# Redesigning a nanobody against Csx14

The target is the archaeal CRISPR-associated protein Csx14.

Target sequence: MTYLIACLSTGKGTWGHVSRLIKSEDWEKVFLITNEFGKERFSPDKDTRLVLVPNKLHINKMVELIKEQLKNQIDDTQVAVNFVSGTGKEHMALVSALLKMGLALRFVYMDDDKWIEL

Starting nanobody, numbered sequentially along its chain: DVQLVESGGGLVQPGGSLRLSCAASGFVSNLEAMGWFRQAPGKEREFIGAIMVNLGVAYYAISERGRFTISRDNSKNTLYLQMNSLRPEDTAVYYCAAPSELSDFLELPSVYDYWGQGTLVTVSS

All structures and binding effects here come from computation rather than experiment.

1. Q: The binder's Leu55, in CDR2, rests against target Leu8, Val18 and Ser19, and its backbone hydrogen-bonds to Thr48. What does L55Y do?

A: Predicted binding is sharply reduced, and no reliable binding position emerges. The bulky, polar-tipped ring may fit poorly in this largely hydrophobic pocket. The starting design remains the running best.

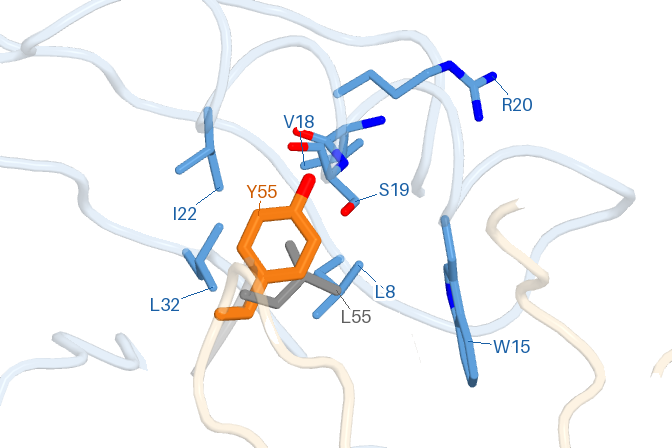
L55Y overlaid on the earlier pose, with the old side chain gray, the new one orange and target residues, including Leu8, Val18 and Ser19, blue. The close-ups each come from a single predicted structure, whose polar contacts are dashed; the description keeps to bonds found in a majority of the models.

2. Q: The backbone of binder Gly56 hydrogen-bonds to target Asp45 and Thr48, while Leu102 in CDR3 touches target Trp15 and Gly16. How do G56R and L102Q fare together?

A: They greatly reduce predicted binding and are dropped. The complex is too uncertain to read contacts from. Arginine could strain the loop, or glutamine could weaken hydrophobic packing.

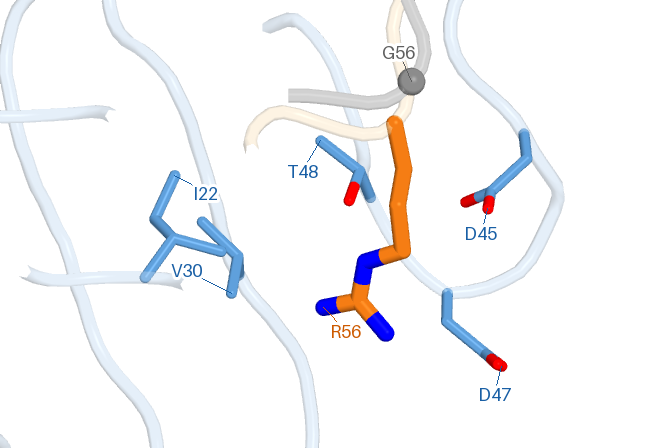
G56R with target Ile22, Asp45 and Thr48.

3. Q: Binder Met34, in CDR1, has no steady target contact, while Asn54 in CDR2 hydrogen-bonds to target Ser19 and touches Lys23. What comes of M34I with N54A?

A: Predicted binding is improved, and this candidate becomes the running best. Ile34 makes no steady contact either, Ala54 only grazes target Ser19, Ile22 and Lys23, and binder Leu106 now meets target Trp15. The lost hydrogen bond appears dispensable, though neither substitution can be credited alone.

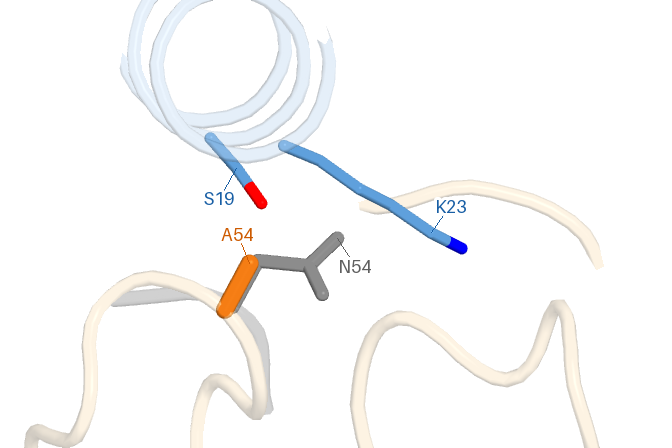
N54A with target Ser19 and Lys23.

4. Q: Binder Val57, in CDR2, touches target Phe42, and Pro99 in CDR3 has no lasting target contact. What about V57L with P99A?

A: The pair improves predicted binding, and both join the running best. Leu57 reaches target Leu32, Pro44, Thr48 and Leu50 as well as Phe42, while Ala99 stays off the interface. Binder Glu32 switches its salt bridge from target Arg20 to Lys23, and binder Ser29 and Leu106 lose their contacts. Leucine plausibly fills a hydrophobic hollow better, although Ala99 may also contribute.

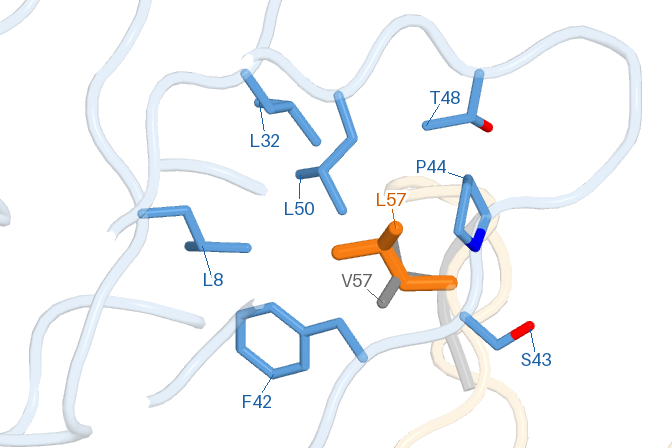
V57L with target Leu32, Phe42, Pro44, Thr48 and Leu50.

5. Q: In the binder's CDR3, Leu102 lies against target Trp15 and Gly16, and Glu107 forms a salt bridge with target Arg41. What if L102V and E107D shorten both?

A: Predicted binding is essentially unchanged, so the running best stands. Val102 touches target Trp15 and Ser19, and Asp107 loses the salt bridge. That bridge seems not to be essential, unless valine compensates for it.

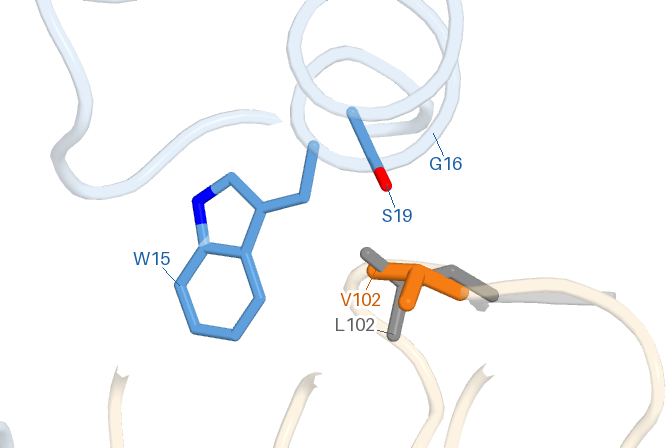
L102V with target Trp15, Gly16 and Ser19.

6. Q: Binder Gly56 holds target Asp45 and Thr48 through its backbone. What does G56Y do on its own?

A: A large reduction in predicted binding rules this candidate out. Tyr56 keeps both hydrogen bonds and adds contact with target Lys46, while binder Leu57 loses target Pro44. These contacts hardly explain the drop. Perhaps the loop needs a backbone shape that glycine adopts most easily.

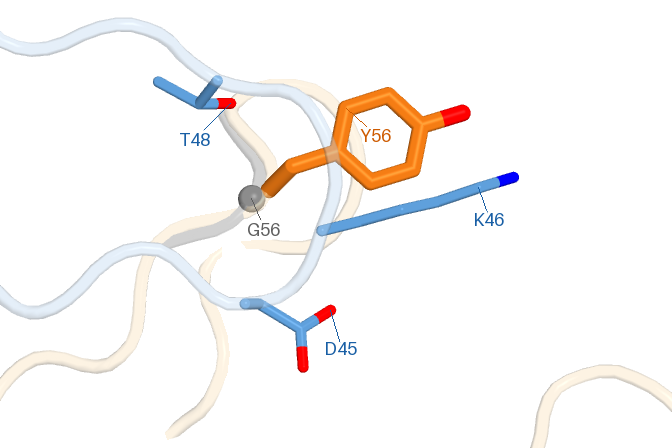
G56Y with target Asp45, Lys46 and Thr48.

7. Q: Binder Leu55 sits among target Leu8, Val18 and Ser19, and binder Gly56 bonds to target Asp45 and Thr48. How does L55Q with G56W compare?

A: Predicted binding is again much reduced, and neither is kept. Gln55 touches target Ser19, Ile22 and Leu32, Trp56 adds target Lys46, and both lose their backbone bonds to Thr48. A polar amide in a greasy pocket and the loss of glycine are both plausible causes.

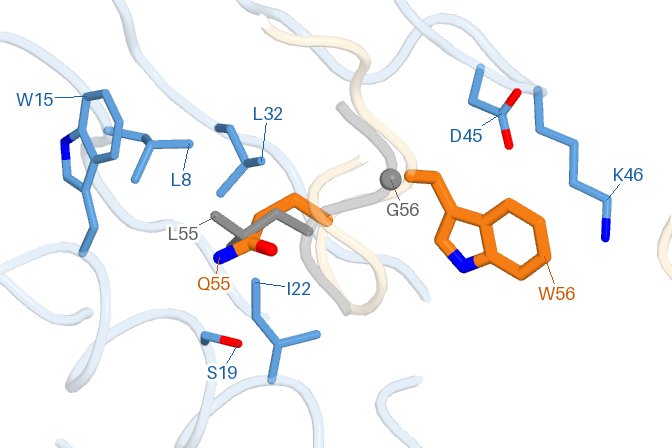
L55Q and G56W with target Ser19, Ile22, Leu32, Asp45 and Lys46.

8. Q: Binder Tyr59, in CDR2, nestles among target Trp15, Phe37, Arg41 and Phe42 and hydrogen-bonds to Arg41. Ser103 in CDR3 just brushes target Trp15. What follows from Y59W with S103V?

A: The candidate is set aside, with predicted binding strongly reduced. Trp59 keeps the same neighbours without the hydrogen bond, and Val103 remains peripheral. Binder Leu55 shifts from target Leu8, Val18 and Thr48 toward Ile22, suggesting that the larger ring may displace CDR2.

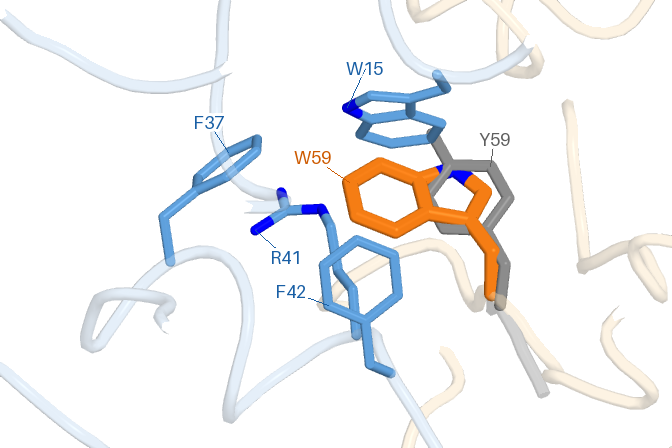
Y59W with target Trp15, Phe37, Arg41 and Phe42.

9. Q: Binder Glu32, in CDR1, pairs with target Lys23 and hydrogen-bonds to Ser19, while binder Glu107 pairs with target Arg41. What is the effect of E32R with E107D?

A: Predicted binding is heavily reduced, leaving the running best in place. Both salt bridges vanish, Arg32 puts a positive charge beside target Lys23, and binder Tyr60 loses a hydrogen bond to target Arg41. Since E107D is tolerated in candidate 5, the charge reversal is the likelier cause.

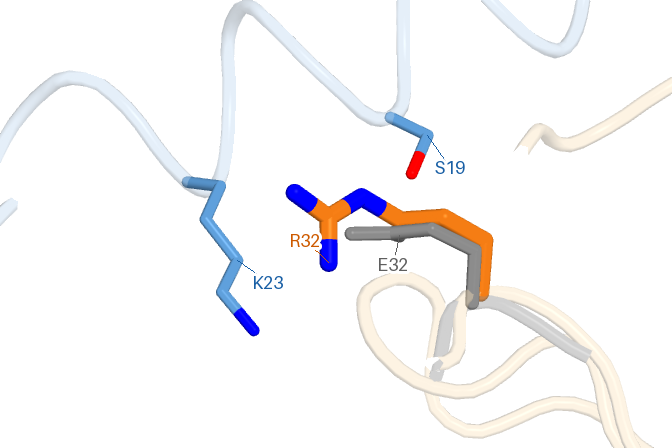
E32R with target Ser19 and Lys23.

10. Q: Binder Leu57 fills the hollow around target Phe42, and Asp104 in CDR3 hydrogen-bonds to the backbone of target Gly13, Thr14 and Trp15. Where do L57H and D104P lead?

A: They reduce predicted binding severely and are discarded. No dependable complex emerges, so explanations are tentative: histidine may be too polar for the hollow, and proline's side chain cannot accept hydrogen bonds as aspartate's does.

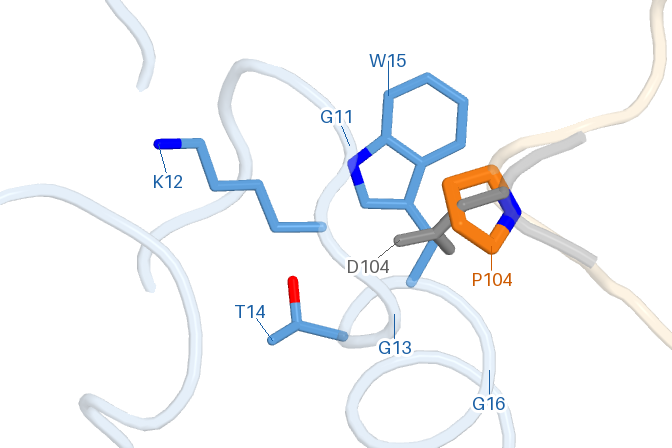
D104P overlaid on the earlier pose, with target Gly13, Thr14 and Trp15.

11. Q: Binder Leu55 contacts target Leu8, Val18 and Ser19. What happens with L55F alone?

A: Predicted binding is reduced, though not drastically, and leucine stays. Phe55 keeps those contacts and adds target Trp15, Ile22 and Leu32. However, binder Leu57 loses target Leu32 and Pro44, and binder Leu102 loses target Gly16. The ring seems to win space at the expense of other side chains.

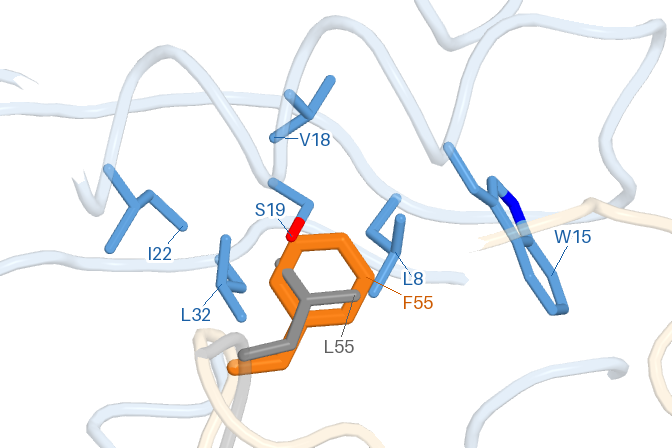
L55F with target Leu8, Trp15, Val18, Ser19, Ile22 and Leu32.

12. Q: Binder Leu57 occupies the hollow lined by target Leu32, Phe42 and Leu50, and binder Leu102 touches target Trp15 and Gly16. How do L57Y and L102Y perform?

A: Both leucines are retained, because predicted binding is far lower. The candidate cannot be placed on the target with confidence. Crowding at either site is possible, but there are no trustworthy contacts to show it.

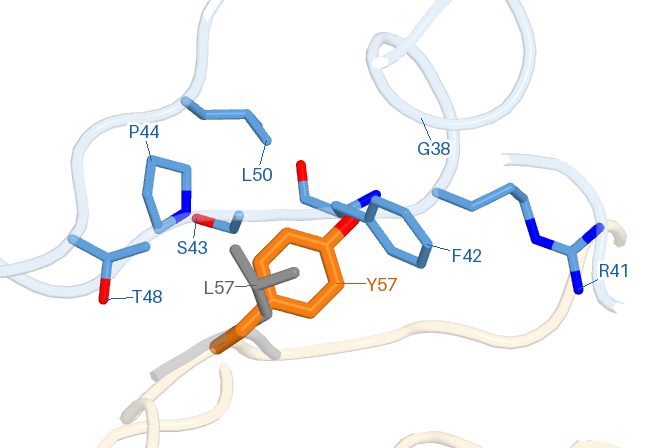
L57Y overlaid on the earlier pose, with target Phe42, Pro44, Thr48 and Leu50.

13. Q: Binder Ala58 bonds backbone to backbone with target Ser43, and binder Asp104 grips the target backbone from Gly13 to Trp15. What do A58H and D104T change?

A: Predicted binding is greatly reduced, and the pair is not carried forward. His58 keeps its bond and leans on Ser43, but Thr104 hydrogen-bonds only to Gly13. A hydroxyl probably cannot replace the carboxylate's grip, although histidine may share the blame.

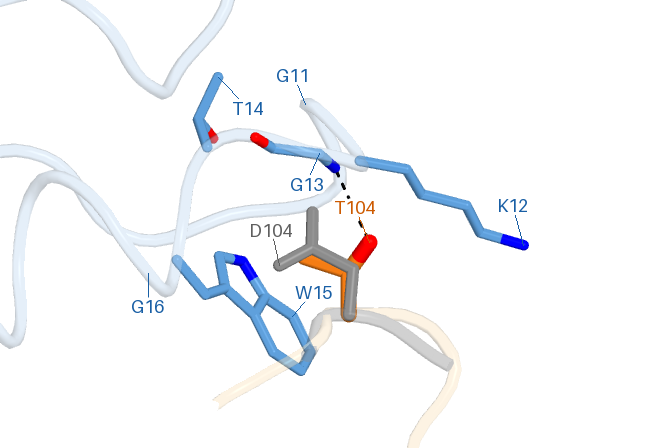
D104T with target Gly13, Thr14 and Trp15.

14. Q: Binder Glu101, in CDR3, has no consistent contact with the target. What does E101R do?

A: This substitution improves predicted binding and enters the running best. Arg101 lies against target Arg20 despite their like charges, so simple charge pairing does not explain the gain. The benefit may be indirect: binder Glu32 moves its salt bridge from target Lys23 back to Arg20, and binder Ser29 regains its backbone bond to Lys23.

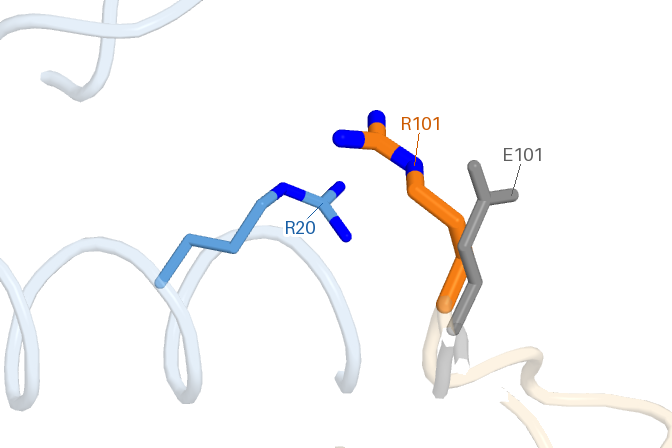
E101R with target Arg20.

15. Q: Binder Leu102 touches target Trp15 and Gly16, and binder Glu107 pairs with target Arg41. What results from L102F with E107R?

A: Predicted binding is steeply reduced, so the running best holds. Phe102 adds target Ser19, while Arg107 finds no steady partner. Binder Glu32 swings back to target Lys23, and binder Ser29 loses its bond there. Repulsion from target Arg41 or the ring's bulk could be responsible.

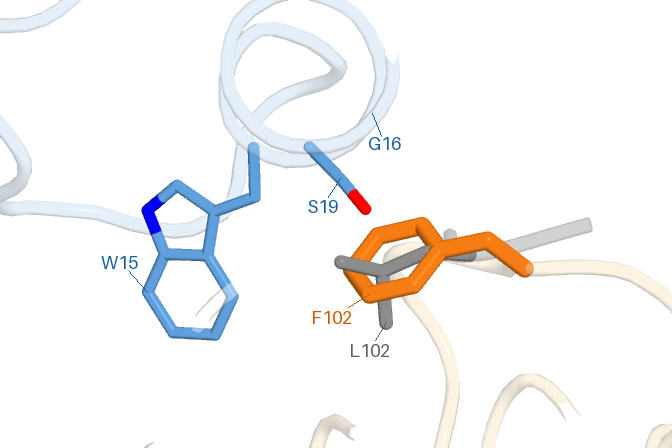
L102F with target Trp15, Gly16 and Ser19.

The best design overall is candidate 14, which carries M34I, N54A, V57L, P99A and E101R. Its predicted binding is greatly improved over the start, and its interface is modelled with confidence.

Final sequence: DVQLVESGGGLVQPGGSLRLSCAASGFVSNLEAIGWFRQAPGKEREFIGAIMVALGLAYYAISERGRFTISRDNSKNTLYLQMNSLRPEDTAVYYCAAASRLSDFLELPSVYDYWGQGTLVTVSS

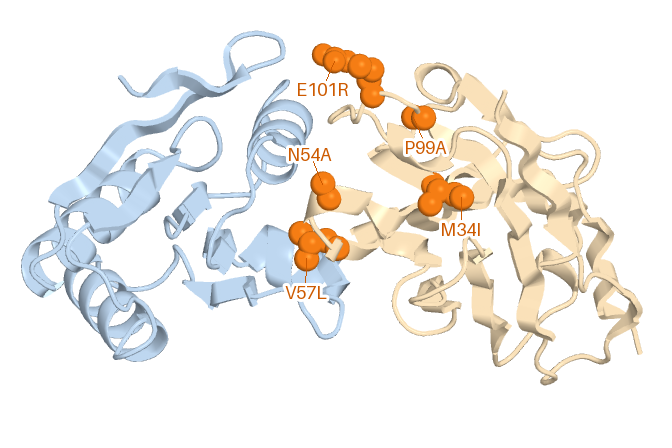
The whole final complex, with the target pale blue, the binder pale orange and side chains that differ from the start as orange spheres.

Against Csx14, the predictions favor a closely fitted CDR2. That means leucine at binder position 55 for target Leu8 and Val18, glycine at 56, leucine at 57 for the hollow around target Phe42, and tyrosine at 59 beside target Trp15 and Arg41. Binder Met52 adds hydrophobic packing, while the backbones of binder Gly56, Ala58 and Tyr60 bond to target Asp45, Ser43 and Arg41.

In the other loops, they favor aspartate at binder position 104 for the target backbone at Gly13 to Trp15, a modest aliphatic side chain at 102, glutamate at 32 near target Arg20 and Lys23, and arginine at 101. Binder position 107 seems best left acidic, even if its salt bridge is optional.

The clearest things to avoid are aromatic rings at binder positions 55 and 56. On the less certain evidence of paired substitutions, the predictions also disfavor glutamine at 55, polar rings at 57, tryptophan at 59, polar or aromatic residues at 102, arginine at 32, 56 or 107, and the loss of Asp104.